# Designing a nanobody against an autophagy-related protein

Target, an autophagy-related protein: MKSSFKETHAFLKRKSESELIRAQYPDRIPIICERAENSDIAEIDKIKYMVPYDLTVGQFAYVIRKRIKLESQKALFIFIDEILPPAGGLMSAIYAEHRDQDGFLYVKYSGENTFGAA

Starting nanobody, numbered sequentially along the chain: QVQLVESGGGLVQPGGSLRLSCAASGFTTGNIISAWFRQAPGKEREGVSWLDSDNGSTTYVDSVKDRFTISRHNANNTVYLQMNMLKPEDTAIYYCAARDGWIHIGSNDNLAYWGQGTQVTVSS

Predicted structure:
């Protein structure tokens, strides 16, 4: 199994990083986006994203799709806390409700619409 | 305010060594992409070396590979370029540059921050 950002970085370091980047960009939210463990989809090259408050889930998914060069006929699913949010939802609203204690919003992407099928 | 200040340049004989320093202040993130660039008289500025502080990855242009080493000392927030086996062709103004390592969606301001430059002259 691949080690996640949370598994490879101490909580205090993660919290310090989120506080520092948010102080520099207070009109944005910090997202950690990684591939879901059991997905057959390509791994993303960068996991750290700063997004504006008005960005939707669908818009974020489009950015992820482009970065992994996913073919147009292949599905991409975005999960937060193992829940599949609606594409029209705001990432900022999700951040307000689901942000981690370290200050990041953790997002997983998958080629399947079921999270955590291990 | 982000500020980068280079030091360590000077005059050195061929085959000699110099260590350039880049002191950084004003960054609010721990993940930084650091780089050294150089510009010789009459030439365009070229990249020399890059360091990603998040994973420790380093990259070098072929002409300096195995002679130059980029490194970072986190305690004093300083990036170094150790330059060994210097040649007259290495004569240039050396600039440090840095940016945060985050992807900023919906922004065109992924600009690097630049230092003032430090002169390196390799001459007999």
């Amino acid at each position: 199994m691949k080690s996640s950002f949370k598994e490879t970085h101490a909580f205090l370091k993660r919290k310090s990083e989120s506080e520092l980047i948010r102080a520099q960009y207070p009109d944005r939210i910090p997202i950690i986006c990684e591939r879901a463990e059991n997905s057959d989809i390509a791994e993303i090259d960068k996991i750290k994203y700063m997004v504006p408050y008005d960005l939707t889930v669908g818009q974020f998914a489009y950015v992820i799709r482009k970065r992994i060069k996913l073919e147009s006929q292949k599905a991409l699913f975005i999960f937060i806390d193992e829940i599949l949010p609606p594409a029209g939802g705001l990432m900022s609203a999700i951040y307000a409700e689901h942000r981690d204690q370290d200050g990041f919003l953790y997002v997983k992407y998958s080629g399947e619409n079921t999270f955590g099928a291990a | 305010q982000v500020q980068l200040v280079e030091s360590g340049g000077g005059l050195v004989q061929p085959g000699g060594s110099l260590r350039l320093s880049c002191a950084a202040s004003g960054f609010t993130t721990g993940n930084i992409i650091s780089a050294w660039f150089r510009q010789a008289p009459g030439k365009e500025r070229e990249g020399v070396s890059w360091l990603d502080s998040d994973n420790g990855s380093t990259t070098y242009v072929d002409s300096v590979k195995d002679r130059f080493t980029i490194s970072r000392h986190n305690a004093n927030n300083t990036v170094y370029l150790q330059m060994n086996m210097l040649k007259p062709e290495d004569t240039a103004i050396y600039y440090c540059a840095a940016r945060d390592g985050w992807i900023h969606i919906g922004s065109n301001d992924n600009l690097a921050y630049w230092g003032q430059g430090t002169q390196v002259t390799v001459s007999s």

All structures and binding outcomes here are computed predictions, not measurements.

## CDR3 and its partners in CDR2

The first mutant is Asp54Glu + His104Gly. In the binder, Asp54 of CDR2 forms a salt bridge with target Lys48, and His104 of CDR3 rests against target Tyr25 and Met50. Is predicted binding stronger or weaker?

Result: Much weaker, with no reliable pose. Glutamate keeps the charge, whereas glycine removes a side chain and loosens the backbone, making it the likelier culprit.

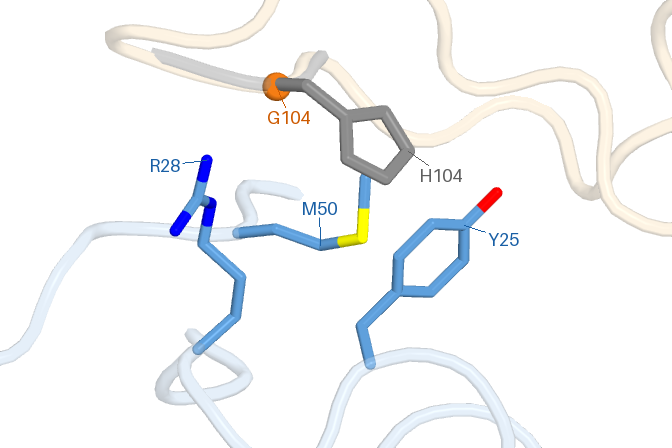
His104Gly near target Tyr25, Arg28 and Met50, with the old side chain gray, the new one orange and target residues blue. In every panel, a dashed line is a polar contact in that particular model; only those that persist from model to model count as bonds in the text.

Next is Asp54Trp + Ile103Asp + Ile105Tyr. Besides the Asp54 bridge, this alters two isoleucines that pair with the target backbone. Ile103 touches target Lys46, Tyr49 and Arg67, while Ile105 meets target Tyr49, Val51, Leu55, Phe60 and Val63. Is modelled binding lower or higher?

Result: Lower, and the placement is uncertain. A charge and a bulky ring may both fit poorly where isoleucines were packed.

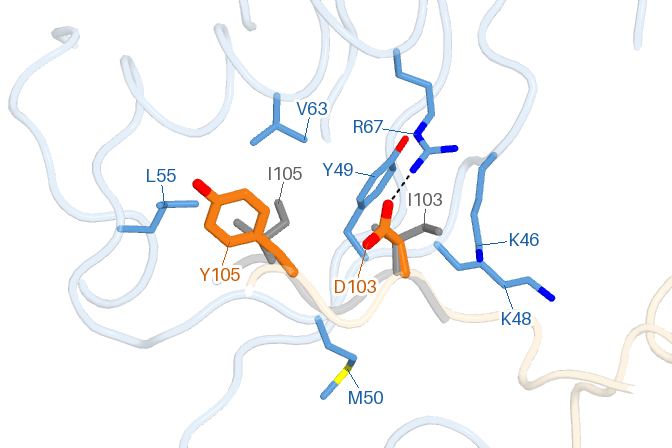
Ile105Tyr and Ile103Asp with target Lys46, Tyr49, Leu55, Val63 and Arg67.

Consider Ile103Pro + His104Gly. Ile103 makes backbone hydrogen bonds with target Lys48 and Met50, and His104 leans on target Tyr25 and Met50. How does predicted binding compare with that of the parent sequence, the best design so far?

Result: It is far worse, without a dependable pose. Proline has no backbone NH to donate, so it probably disrupts the pairing, though the glycine could also be responsible.

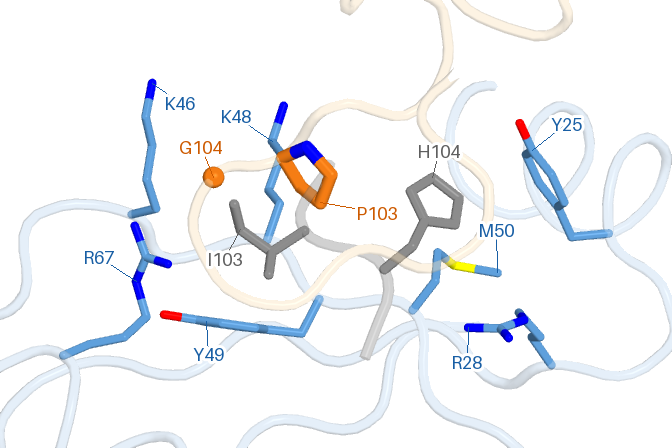
Ile103Pro + His104Gly laid onto the earlier design's pose, near target Tyr25, Lys48, Tyr49 and Met50.

Asp100Asn + His104Asn changes two CDR3 contacts with target Tyr25, the aspartate's hydrogen bond and the histidine's packing. Is this mutant predicted to out-bind the parent sequence?

Result: No, it ties. Asn100 only grazes target Tyr25 and Met50, while Asn104 keeps Met50 and hydrogen-bonds to target Arg28. That bond may offset losses elsewhere, including the bridge from binder Asp52 to target Lys46.

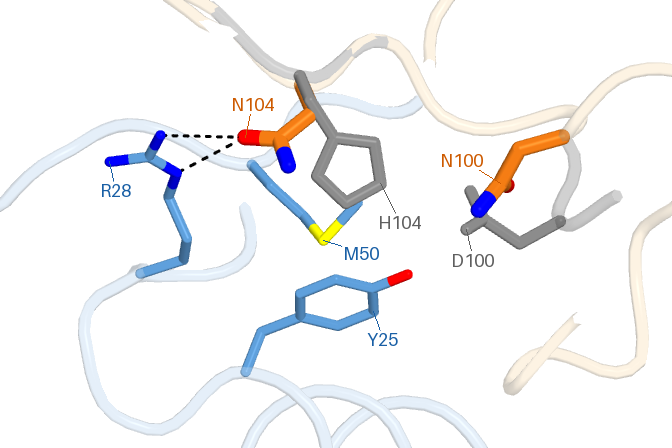
His104Asn and Asp100Asn beside target Tyr25, Arg28 and Met50.

Suppose we introduce His104Asn + Ser107Leu, replacing the ring against target Tyr25 and Met50 and a CDR3 serine that brushes target Arg28. Is binding predicted to drop?

Result: Yes, and no convincing pose emerges. Asn104 was tolerated in the previous mutant, so suspicion falls on the greasy leucine beside a charged residue.

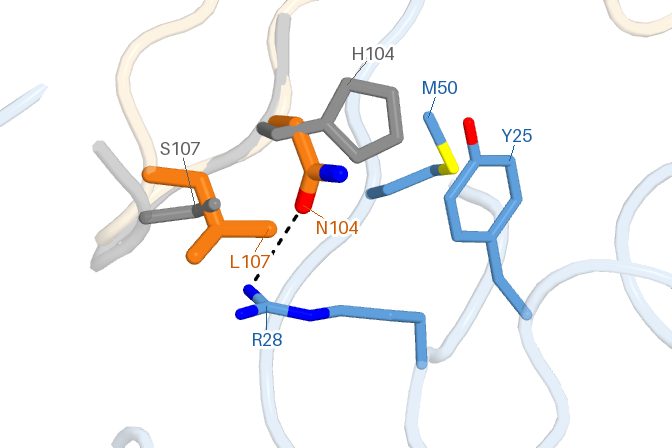
His104Asn and Ser107Leu near target Tyr25, Arg28 and Met50.

## The edges of the interface

In Thr28Ile + Gly106Asp, the binder's CDR1 threonine lies against target Leu20, and its CDR3 glycine skims target Arg28. Is the pair likely to hurt the interaction?

Result: No, predicted binding stays about the same. Ile28 keeps target Leu20 and adds Gln24. Asp106 forms no salt bridge with target Arg28, which may be why its charge brings no evident benefit.

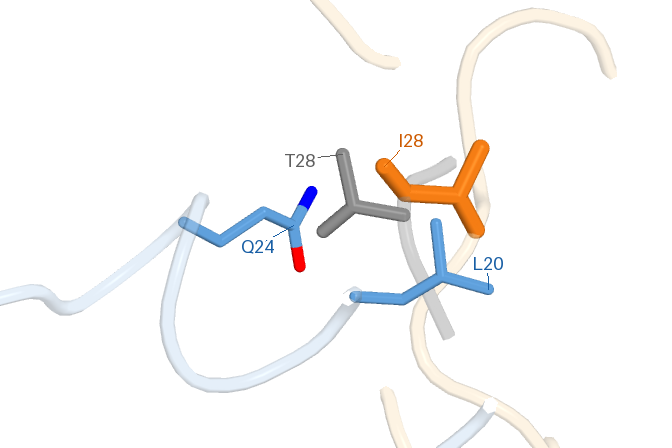
Thr28Ile beside target Leu20 and Gln24.

Take Asn31Asp + Ser107Gly. Binder Asn31, in CDR1, makes glancing contact with target Glu17 and Lys48, as Ser107 does with target Arg28. Should we expect stronger or weaker binding?

Result: Stronger in the prediction, and this becomes the parent sequence. Asp31 forms a salt bridge with target Lys48, and the backbone of binder Gly106 now hydrogen-bonds to target Arg28. Charge pairing and a more flexible loop could each contribute.

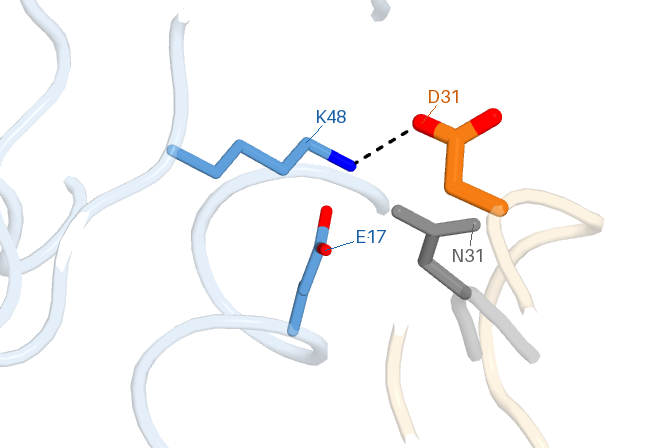
Asn31Asp with target Glu17 and Lys48.

Now try Asp54Ser + Leu111Met. In the current parent sequence Asp54 bridges to target Lys46, while Leu111 of CDR3 has no lasting target contact. Is computed binding lower or higher?

Result: Higher, so both mutations are kept. Ser54 hardly reaches target Lys46, Met111 makes no steady contact, and binder Thr28 loses its packing on target Leu20. The contacts do not explain this gain.

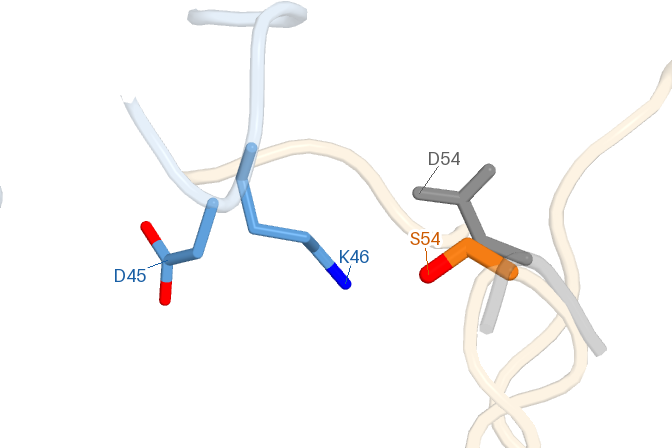
Asp54Ser near target Asp45 and Lys46.

## CDR3 and CDR1 along the target helix

Asp100Leu + Gly107Tyr replaces an aspartate now lying against target Ile21 and a glycine at the fringe of target Arg28. How does the mutant compare with the parent sequence?

Result: It is predicted to bind far worse. Leu100 packs against target Leu20 and Ile21, and Tyr107 against Arg28, but binder Gly106 loses its hydrogen bond. The large ring may distort the loop. Extra contacts evidently do not guarantee a better design.

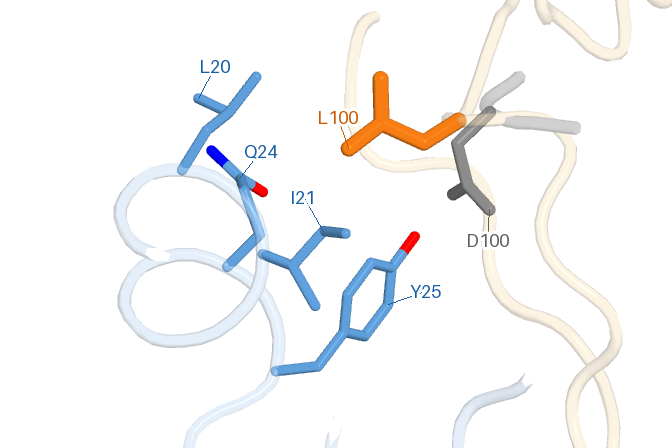
Asp100Leu with target Leu20, Ile21, Gln24 and Tyr25.

What about Trp102Phe + Gly107Gln? Binder Trp102, in CDR3, hydrogen-bonds to target Glu17 and nestles among target Ile21, Pro30, Lys48, Tyr49, Met50 and Phe104. Gly107 lies lightly on target Arg28. Can the mutant beat the parent sequence?

Result: No, the prediction is a draw. Phe102 loses the hydrogen bond and target Pro30 but retains the other packing. The Gly106 bond disappears here too, yet Gln107 makes its own to target Arg28, perhaps compensating.

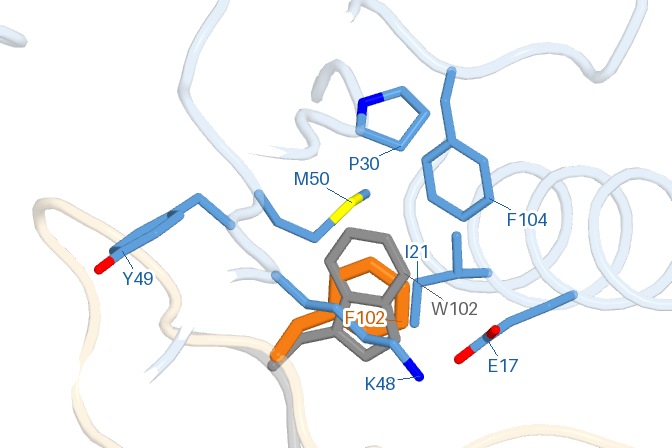
Trp102Phe among target Glu17, Ile21, Pro30, Lys48, Tyr49, Met50 and Phe104.

Assume Thr29Ile + Trp102Glu, changing a CDR1 threonine that touches target Glu17 and the tryptophan in that same pocket. Is binding predicted to fall?

Result: Yes, sharply. Ile29 still touches target Glu17, but Glu102 packs only against target Lys48 and Met50, and the salt bridge from binder Asp31 is lost. A largely nonpolar pocket bordered by a glutamate probably suits an acid poorly.

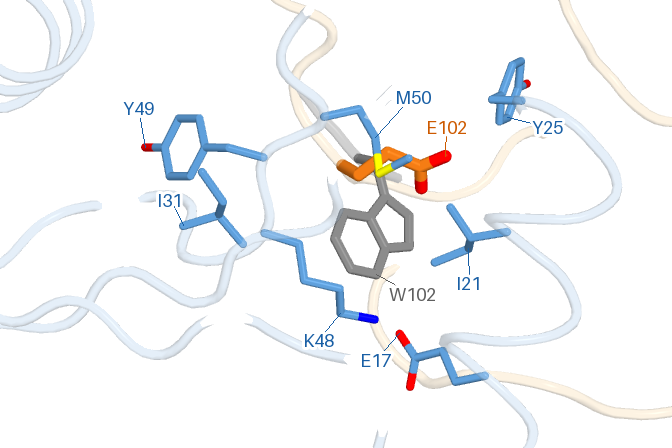
Trp102Glu with target Glu17, Ile21, Tyr25, Lys48, Tyr49 and Met50.

Thr29Glu + Asp31Phe alters two CDR1 residues, one resting on target Glu17 and one bridging to target Lys48. Is this likely to harm binding?

Result: Yes, modelled binding declines. Glu29 finds a salt bridge with target Lys13, but Phe31 has no stable target contact. The new bridge seemingly cannot replace the old one.

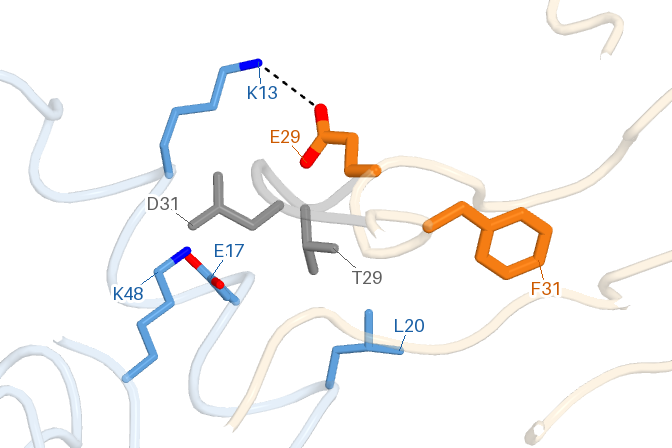
Thr29Glu and Asp31Phe near target Lys13, Glu17, Leu20 and Lys48.

Thr28Ile + Asn55Thr + Asp100Tyr spans all three binder loops. Thr28 now only brushes target Leu20, Asn55 has no steady contact, and Asp100 lies against target Ile21. Is predicted binding stronger or weaker?

Result: Stronger, and all three mutations carry forward. Ile28 and Tyr100 both pack against target Leu20, with Ile28 also reaching Glu17, while Thr55 grazes target Asp45 and Lys46. Binder Trp102 trades target Pro30, Tyr49 and Phe104 for Leu20, and binder Asp31 and Ser54 gain bonds to target Lys46. Covering the helix's leucine plausibly helps, but Ile28 appeared earlier in a tie, and no single mutation can be credited.

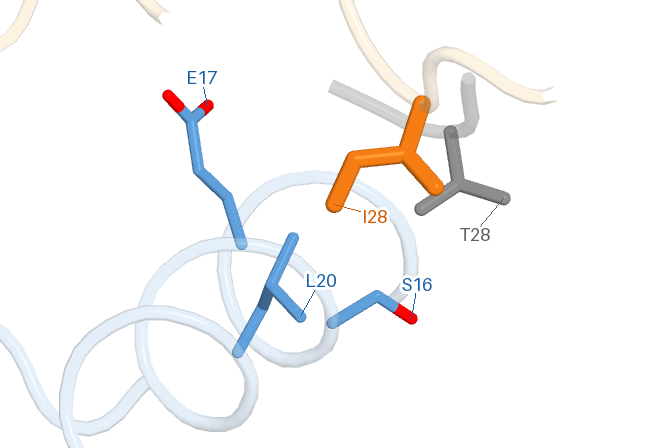
Thr28Ile beside target Ser16, Glu17 and Leu20.

## The pockets and the target lysines

In Thr55Ser + Gly101Ala + Trp102Thr, the binder's Thr55 lightly touches target Asp45 and Lys46, the Gly101 backbone hydrogen-bonds to Lys46, and Trp102 sits between the target's helix and strand. Is computed binding lower or higher?

Result: Much lower, with no trustworthy pose. Threonine is probably too small to stand in for an aromatic ring, and alanine may also restrict the loop.

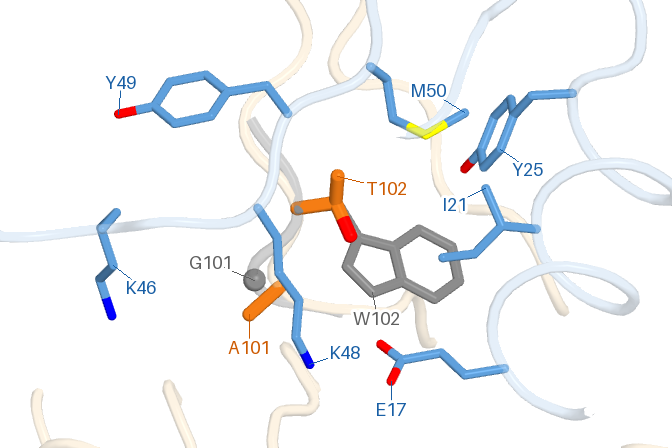
Trp102Thr and Gly101Ala with target Glu17, Ile21, Lys46, Lys48 and Met50.

Gly101Arg + Tyr113Asp changes two CDR3 residues that hydrogen-bond to target Lys46 and Gln24, respectively. How does it fare against the parent sequence?

Result: Predicted binding is far poorer, and the pose is unresolved. Arginine brings bulk and positive charge near a target lysine, and aspartate may be too short to reach target Gln24.

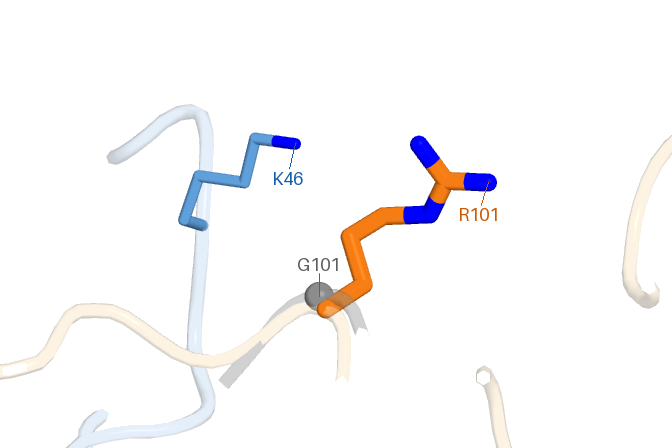
Gly101Arg near target Lys46.

Consider Ile105Tyr + Gly107Leu. Binder Ile105 now fits among target Tyr49, Pro52, Leu55, Phe60 and Val63, while Gly107 skims target Arg28. Is the mutant expected to out-bind the parent sequence?

Result: No, it falls far short. Tyr105 keeps the backbone pairing with target Met50 but loses Tyr49 and Phe60, suggesting a poor fit in this pocket. Leu107 presses on target Tyr25 and Arg28, and binder Gly106 loses its hydrogen bond. Both mutations also appeared in earlier losing mutants, so the blame cannot be divided.

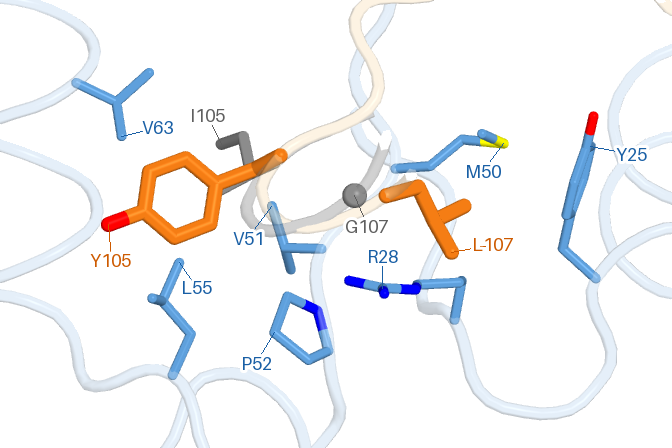
Ile105Tyr and Gly107Leu with target Tyr25, Arg28, Met50, Pro52, Leu55 and Val63.

Suppose we make Thr29Phe + Asp31Asn + Asn110Asp. Binder Thr29 touches target Glu17, Asp31 bridges to both target Lys46 and Lys48, and Asn110 of CDR3 has no persistent contact. Is binding predicted to drop?

Result: Yes, steeply. Neutral Asn31 loses both bridges. Phe29 spreads over target Ser16, Glu17 and Leu20 while binder Ile28 loses its packing there, and Asp110 makes no steady contact. Lost charge pairing and crowding on the helix are both plausible causes.

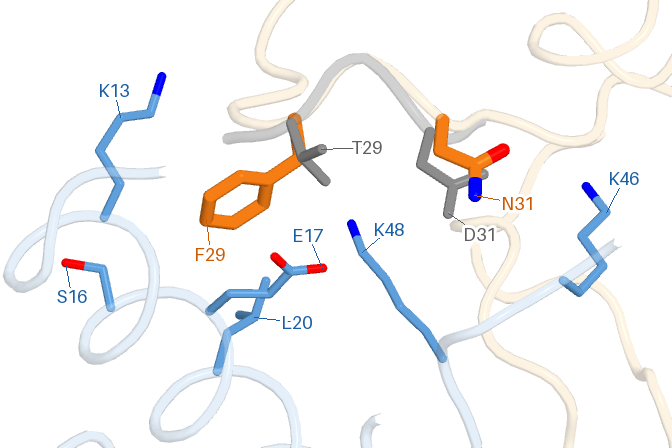
Thr29Phe and Asp31Asn near target Ser16, Glu17, Leu20, Lys46 and Lys48.

## What the target wants

The best design carries Thr28Ile + Asn31Asp + Asp54Ser + Asn55Thr + Asp100Tyr + Ser107Gly + Leu111Met. It has a confidently modelled interface and is predicted to bind far better than the start.

Its sequence: QVQLVESGGGLVQPGGSLRLSCAASGFITGDIISAWFRQAPGKEREGVSWLDSSTGSTTYVDSVKDRFTISRHNANNTVYLQMNMLKPEDTAIYYCAARYGWIHIGGNDNMAYWGQGTQVTVSS

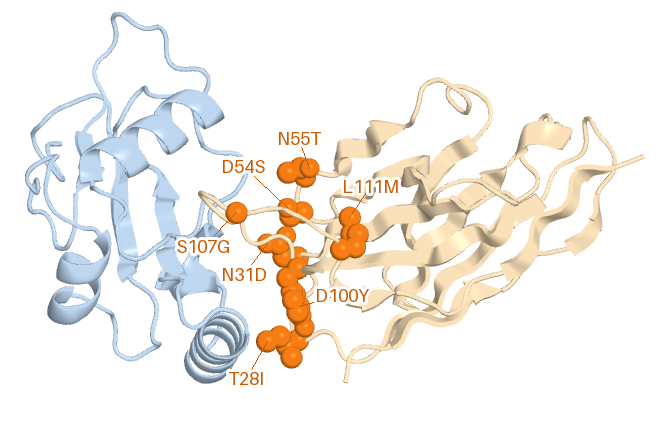
The final complex, with the target pale blue, the binder pale orange and side chains that differ from the start as orange spheres.

The predictions favor a CDR3 that pairs its backbone with target Lys48 and Met50 and anchors on either side. That means an aromatic ring at binder position 102, isoleucines at 103 and 105, and glycine retained at 101. At 104, histidine serves and asparagine can be tolerated.

Around this core, they favor acids at binder positions 31 and 52 facing the target's Lys46 and Lys48, although position 54 needs no charge. Binder Ile28 and Tyr100 cover target Leu20, Tyr113 hydrogen-bonds to target Gln24, and glycine or polar glutamine at 107 suits target Arg28.

The changes to avoid were all tested in combination, so each is a suspect only. On the binder, the predictions disfavor a small or acidic residue at 102, proline or aspartate at 103, glycine at 104, tyrosine at 105, leucine or tyrosine at 107, replacing Gly101 or Thr29, and removing the charge at 31.